# Designing a minibinder for a SUKH-3 immunity protein

The target is a SUKH-3 immunity protein, or one domain of it, from a toxin-antitoxin system in Propionibacteriales. Its binding site is a stretch of strands, rich in small and nonpolar side chains and bordered by loops.

Target sequence: MELMELTATELVERFHLAGCVWIDPPLRREELEYLTAFTESRRWRRPGGPYAVPDNPLAECLDPALDLALYTTPPAGQPSVYCPWTPARAGHALALRQDVAGGHGVPPHEVAAWLAYLRDHFLRPGALAAQSNEPAFAGFGFDHVLQGAAAVCSEWTGLVTVLQVEANDITVLTFGRHAPTGRA

The starting binder has 70 residues and meets the site with two helices: SKELRKLRKKLVKKELKLAKKIMKIAEEIGANADDEGATYKKFKKKLKERRKVAAQIMEVEAQIDEVDAQ

This is the structural model for those sequences.
């Protein structure tokens, strides 16, 4: 049992997340409140659609009518059930949450995909939430430009993936990746 | 091609060292928002250094492939 437990723990890949992406102009109060609730809640197929946020997230997991298949499934277009980003610095930035997924972090493609989702749905000019007509977005400006950087390190491989964000353009670069010597 | 493979290994080791430095700078960016202007410039400088090393690795790999192809 102890050997099996050590082997299983060592096979769970862990990622160290670092960096920050600035938001210009900063989030408005309504944007900050909604995006904090959105990013810090589990993203599952809850009633109310892909943008729904819970009133009481702890009560959701205790609900006897909870459909566990839906609870483990992100809404269409959302990369996973945990968003690693959250607003920070009074809405001036998006910060990375190392405590996401029980402290394991998330892989770099999810970090990038979640940033792109937030940009494309809630932040940039032409964002998709502007077309939803939901009252939650009435105070949104859809006028933000993201600038910054993040890095994600695999604790298994030591590979470091970088997100460079320039004027809303997200570029993903991986360091330490090498062709095997046996490639033919 | 033995010398080319040695050069590639040296360049890969340099890229790994840059990856560690870039990770450390990203941690500084996340920890010190009021320094993001200067710290972000340092990050971009290290990314520029990484791009140069990556280009050198690609050039060496192309030379190895050319020699191995006969």
């Amino acid at each position: 049992m102890e050997l099996m437990e050590l082997t299983a723990t060592e096979l769970v890949e862990r990622f160290h997340l670092a960096g920050c992406v600035w938001i210009d102009p900063p989030l408005r109060r309504e944007e900050l409140e909604y995006l904090t609730a959105f990013t810090e809640s589990r993203r599952w197929r809850r009633p109310g659609g892909p943008y729904a946020v819970p009133d009481n997230p702890l009560a959701e997991c205790l609900d006897p009518a909870l459909d566990l298949a839906l609870y483990t499934t992100p809404p269409a277009g959302q990369p996973s059930v945990y968003c690693p980003w959250t607003p920070a610095r009074a809405g001036h930035a998006l910060a990375l949450r190392q405590d996401v997924a029980g402290g394991h972090g998330v892989p770099p493609h999810e970090v990038a995909a979640w940033l792109a989702y937030l940009r494309d749905h809630f932040l940039r000019p032409g964002a998709l939430a502007a077309q939803s007509n939901e009252p939650a977005f009435a105070g949104f400006g859809f006028d933000h430009v993201l600038q910054g950087a993040a890095a994600v390190c695999s604790e298994w491989t030591g590979l470091v993936t970088v997100l460079q964000v320039e004027a809303n353009d997200i570029t993903v670069l991986t360091f330490g990746r090498h062709a095997p010597t046996g490639r033919a | 091609s033995k010398e080319l493979r040695k050069l590639r290994k040296k360049l890969v080791k340099k890229e790994l060292k840059l990856a560690k430095k870039i990770m450390k700078i990203a941690e500084e960016i996340g920890a010190n928002a009021d320094d993001e202007g200067a710290t972000y410039k340092k990050f971009k400088k290290k990314l520029k250094e990484r791009r140069k090393v990556a280009a050198q690795i690609m050039e060496v790999e192309a030379q190895i492939d050319e020699v191995d192809a006969q």

All structures and outcomes here come from comparing computer predictions, not from measurement. Each step mutates the parent, meaning the best binder so far.

## Step 1

Problem: The binder gets lysine in place of Leu16, which rests on target Gly176, and leucine in place of Phe43, which covers target Ala149 and Val162. Is predicted binding unchanged?

Solution: No, it falls sharply, and no reliable pose emerges. Both mutations may weaken nonpolar packing, but this step cannot separate them.

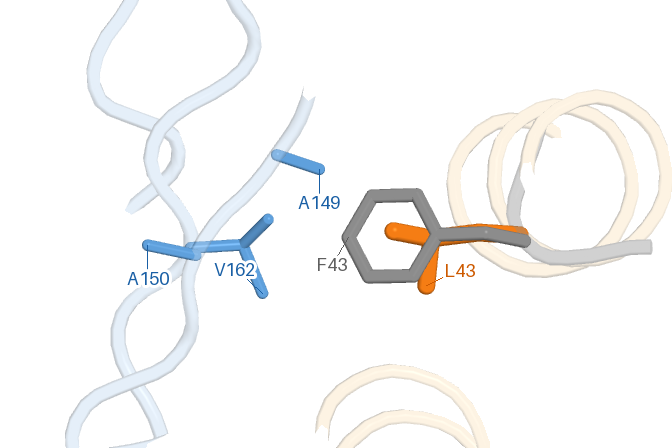
Leucine (orange) in place of binder Phe43 (gray), with target Ala149, Ala150 and Val162 (blue). Throughout, dashed lines are the polar contacts of just the one model drawn; some don't hold up in repeat predictions, and the text doesn't count them.

## Step 2

Problem: Does leucine in place of Phe43 alone, in the second helix over target Ala149 and Val162, loosen the predicted hold?

Solution: Yes, greatly. Leucine keeps Ala149 but loses Val162, suggesting that this pose needs the ring's reach.

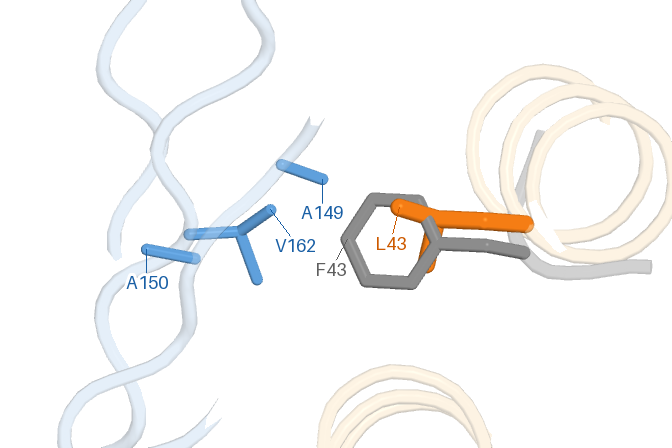
Leucine in place of binder Phe43, near target Ala149 and Val162.

## Step 3

Problem: The binder gets aspartate in place of Ala33, glutamine in place of Tyr40 and asparagine in place of Arg51. Ala33 touches target Arg89, Tyr40 lies along target Gln147 to Ala149 and hydrogen-bonds to Gln147 and Glu166, and Arg51 hydrogen-bonds to target Gln164. True or false: predicted binding strengthens.

Solution: False; it weakens. Asp33 forms a salt bridge with target Arg89, but Gln40 and Asn51 only graze the target. Their lost contacts probably outweigh the new charge pair.

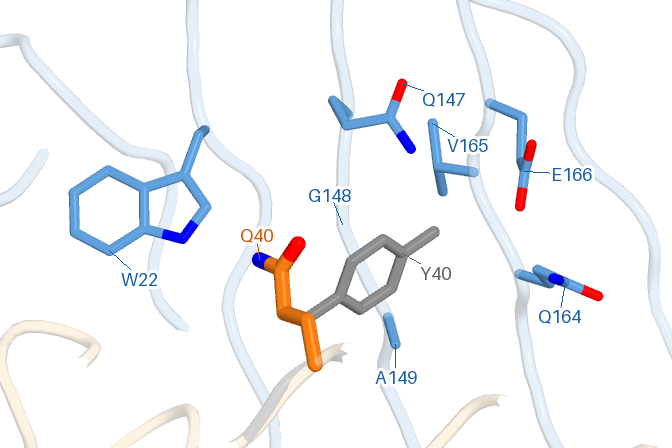
Glutamine in place of binder Tyr40, near target Trp22, Gln147, Gly148 and Glu166.

## Step 4

Problem: With only methionine in place of Arg51, the hydrogen-bond partner of target Gln164, would the modelled binder hold on more firmly?

Solution: No, less firmly. Methionine merely brushes target Leu173, and binder Tyr40 loses its packing on target Gln147. This polar patch seems to prefer a long hydrogen-bond donor.

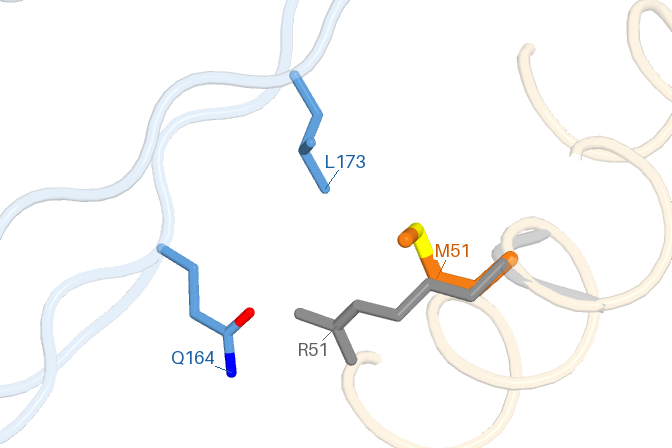
Methionine in place of binder Arg51, near target Gln164 and Leu173.

## Step 5

Problem: The binder gets aspartate in place of Ala19, glutamate in place of Met23 and glutamate in place of Arg51. Ala19 touches target Val160 and Phe175, Met23 covers target His16, Ala151 and Cys153, and Arg51 bonds to target Gln164. Is binding expected to be more or less avid?

Solution: Much less avid, with no dependable pose. Burying acids against nonpolar strands is a likely cost, although losing Arg51 may contribute.

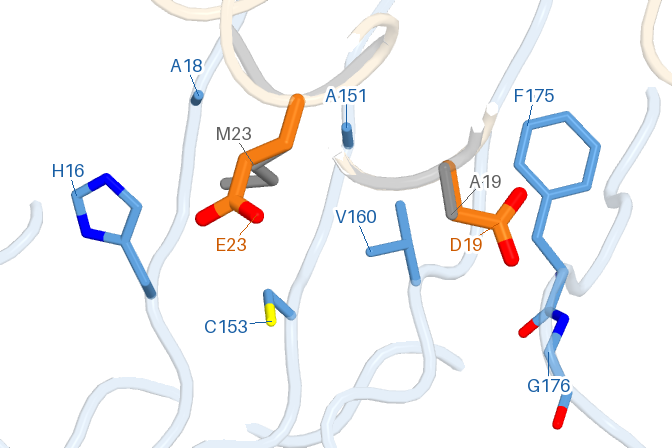
Glutamate in place of binder Met23 and aspartate in place of Ala19, overlaid on the parent's pose near target Ala151, Cys153, Val160 and Phe175.

## Step 6

Problem: In the first helix, histidine goes in place of Gly30, whose backbone hydrogen-bonds to target Arg89. Is this a predicted gain, loss or neutral change?

Solution: A loss. Histidine keeps that bond, contacts target Ala18, Gly19 and Leu96, and bonds to the Gly19 backbone. However, binder Ala26 loses its own backbone bond to Gly19, so the added bulk may displace the helix.

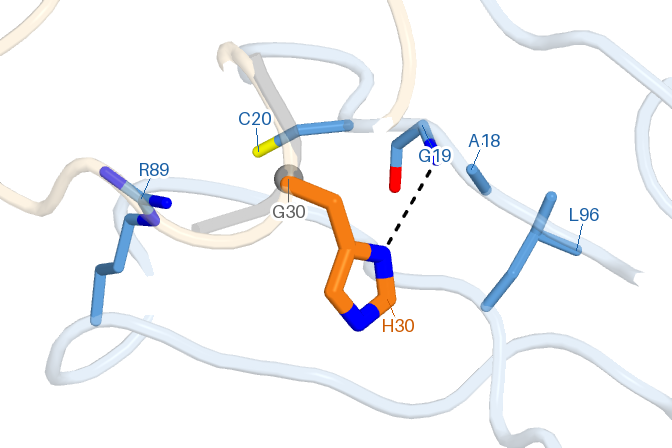
Histidine in place of binder Gly30, near target Ala18, Gly19, Arg89 and Leu96.

## Step 7

Problem: The binder gets leucine in place of Asn32, which grazes target Arg89, and methionine in place of Lys44, which grazes target Gln164 and Glu166. Does predicted binding stay the same?

Solution: No, it rises greatly, and this variant becomes the parent. Leu32 still only grazes Arg89, and Met44 brushes target Gln147, so their own contacts explain little. The pose shifts, however: binder Ile22 moves from target Phe175 to Val162, and binder Ala33 and Phe43 settle on target Cys20. This reseating may account for the gain.

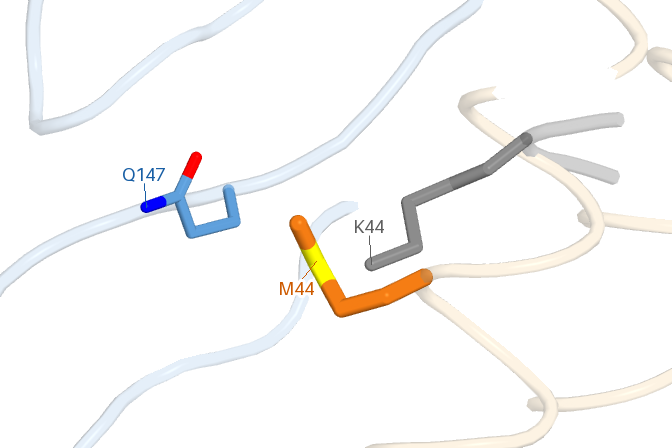
Methionine in place of binder Lys44, near target Gln147, with the earlier binder overlaid on the variant's pose.

## Step 8

Problem: The binder gets lysine in place of Ala26, leucine in place of Ala38 and isoleucine in place of Met44. Ala26 sits on target Ala18 and shares a backbone bond with Gly19, the loop residue Ala38 bonds through its backbone to target Arg89, and Met44 brushes target Gln147. Does the computed hold suffer?

Solution: Yes, severely, and the pose becomes uncertain. A long, charged lysine may not fit where the backbones meet, though the other mutations could also matter.

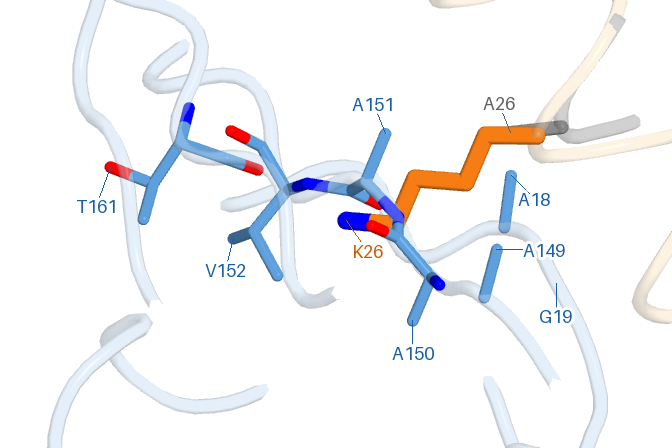
Lysine in place of binder Ala26, overlaid on the parent's pose near target Ala18, Gly19 and Ala151.

## Step 9

Problem: The first helix gets phenylalanine in place of both Arg8, now only skimming target His178, and Ile22, which rests on target Val162. True or false: modelled binding improves.

Solution: False; it gets much weaker. Phe8 reaches target His178 and Arg183, while Phe22 touches target Ala151 and Val162. These added contacts do not explain the loss, though crowding is possible.

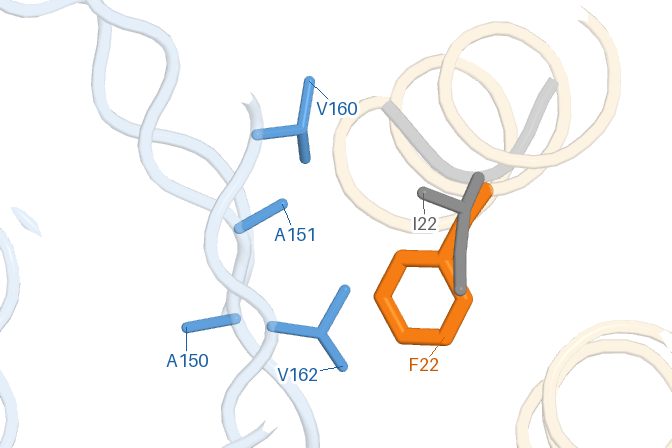
Phenylalanine in place of binder Ile22, near target Ala151 and Val162.

## Step 10

Problem: The binder gets tyrosine in place of both Glu27 and Asp34, plus leucine in place of Phe43. Glu27 bonds to target His16 and touches Ala18, Asp34 has no lasting contact, and Phe43 now covers target Cys20, Trp22, Gln147 and Gly148. Would the predicted hold be firmer?

Solution: Yes, and all three mutations carry forward. Tyr27 rests on target Ala18, Tyr34 on Ala95 and Leu43 on Trp22, which binder Ala38 also reaches. Leucine hurt in step 2, so either the shifted pose accommodates it or the tyrosines compensate.

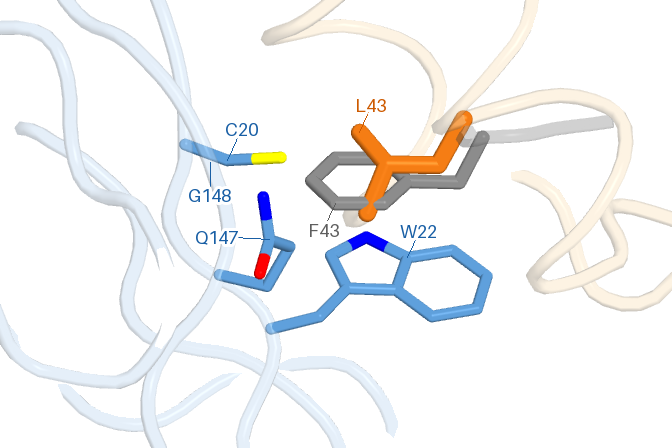
Leucine in place of binder Phe43, near target Cys20, Trp22, Gln147 and Gly148.

## Step 11

Problem: The binder gets asparagine in place of both Arg8 and Met23, plus tryptophan in place of Glu61. Arg8 skims target His178, and Met23 covers target His16, Ala151, Cys153 and Val160. Glu61 lies along target Phe175 to His178, bonding to the Gly176 backbone and pairing with Arg177. Is modelled binding more or less avid?

Solution: Far less, without a trustworthy pose. Losing either methionine's nonpolar packing or glutamate's salt bridge could be responsible.

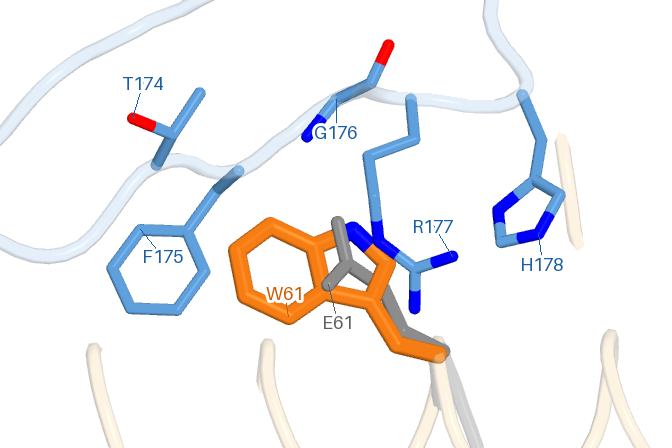
Tryptophan in place of binder Glu61, overlaid on the parent's pose near target Phe175, Gly176, Arg177 and His178.

## Step 12

Problem: Glutamine goes in place of Ala33, which sits on target Cys20 at the end of the first helix. Label the predicted effect gain, loss or neutral.

Solution: A large loss. Glutamine leaves Cys20 and only skirts target Ala88, Arg89 and Ala95, while binder Glu15 loses target His178. The spot seems too tight for a longer, polar side chain.

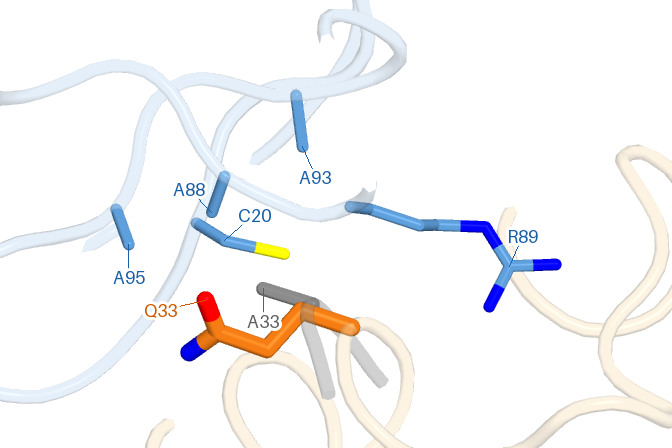
Glutamine in place of binder Ala33, near target Cys20, Ala88, Arg89 and Ala95.

## Step 13

Problem: The binder gets isoleucine in place of both Ala26 and Leu43, plus phenylalanine in place of Tyr27. Ala26 touches target Ala18 and Ala151 and bonds to the Gly19 backbone, Tyr27 rests on target Ala18, and Leu43 on target Trp22. Is computed binding unaffected?

Solution: No, it drops. Ile43 keeps Trp22, but Phe27 scarcely reaches Ala18. Ile26 adds packing on target Ala150 and Val162 yet loses the backbone bond, perhaps because it props the helix away.

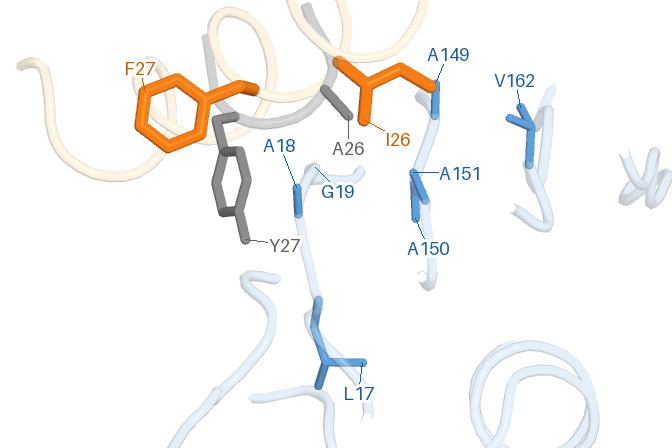
Isoleucine in place of binder Ala26 and phenylalanine in place of Tyr27, near target Ala18, Gly19, Ala151 and Val162.

## Step 14

Problem: Does glutamate in place of Asp35, a loop residue whose backbone bonds to target Arg89, reduce the predicted hold?

Solution: No, it is about the same, and the parent stays. The bond survives, presumably because it does not involve the binder's side chain.

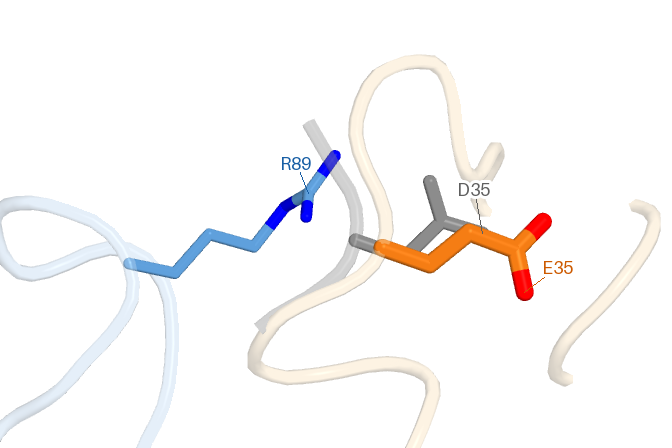
Glutamate in place of binder Asp35, near target Arg89.

## Step 15

Problem: True or false: arginine in place of Ala33, which rests on target Cys20, strengthens predicted binding.

Solution: False; it weakens greatly, and no convincing pose remains. As with glutamine, size is the likely obstacle, and nearby target Arg89 may add repulsion.

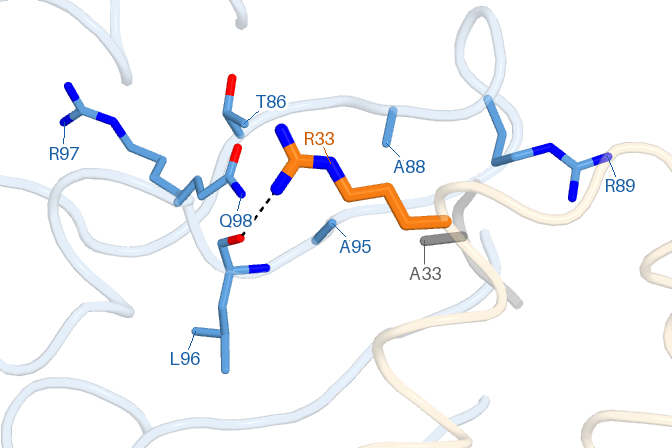
Arginine in place of binder Ala33, overlaid on the parent's pose near target Ala88, Arg89, Ala95 and Arg97.

## Step 16

Problem: With leucine in place of Ala19, a first-helix residue that now hardly reaches target Val160, would the modelled grip be firmer?

Solution: Yes, and the mutation is kept. Leucine packs against target Val160 and Phe175, apparently filling a nonpolar gap, while binder Ile22 regains target Val162.

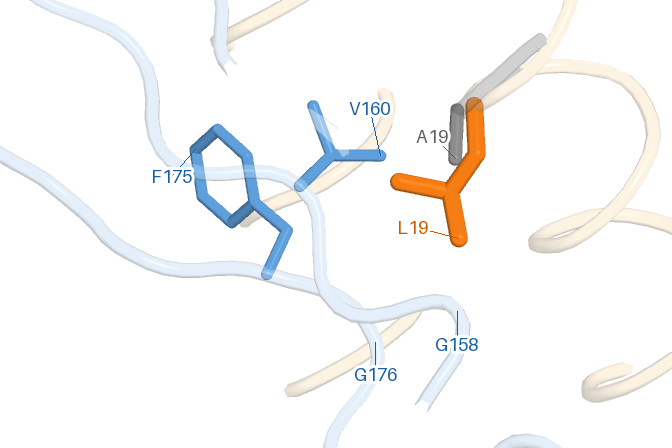
Leucine in place of binder Ala19, near target Val160 and Phe175.

## What this target wants

The best design carries Leu19, Tyr27, Leu32, Tyr34, Leu43 and Met44. It has a confidently modelled interface and is predicted to bind far better than the starting binder.

Final sequence: SKELRKLRKKLVKKELKLLKKIMKIAYEIGALAYDEGATYKKLMKKLKERRKVAAQIMEVEAQIDEVDAQ

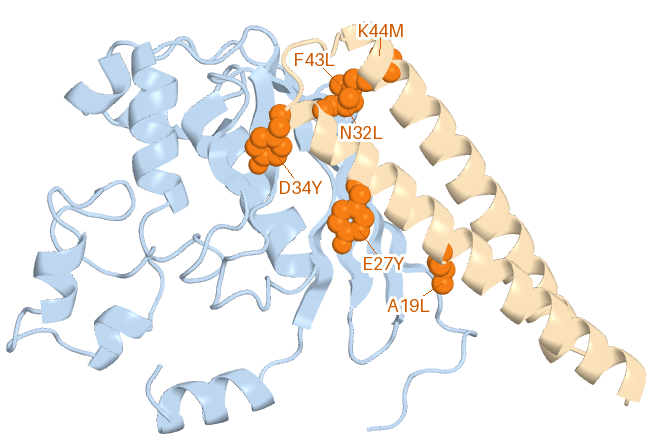
The final complex, with the target pale blue, the binder pale orange and the changed side chains as orange spheres.

The predictions favor nonpolar side chains on the central strands: binder Leu19, Ile22 and Met23 cover target Ala151, Cys153, Val160, Val162 and Phe175. Binder Leu32, Tyr40 and Leu43 gather around target Trp22, and Tyr27 and Tyr34 rest on target Ala18 and Ala95, though their separate contributions are untested.

Small residues are favored at binder positions 26, 30 and 33, near target Ala18 to Cys20. Charges fit at the edges, where binder Arg51 pairs with target Glu166, and binder Glu61 and Asp65 with target Arg177.

The predictions argue against charged or polar residues at binder positions 19 and 23, against bulk where the backbones meet, and against assuming that added contacts mean a better design.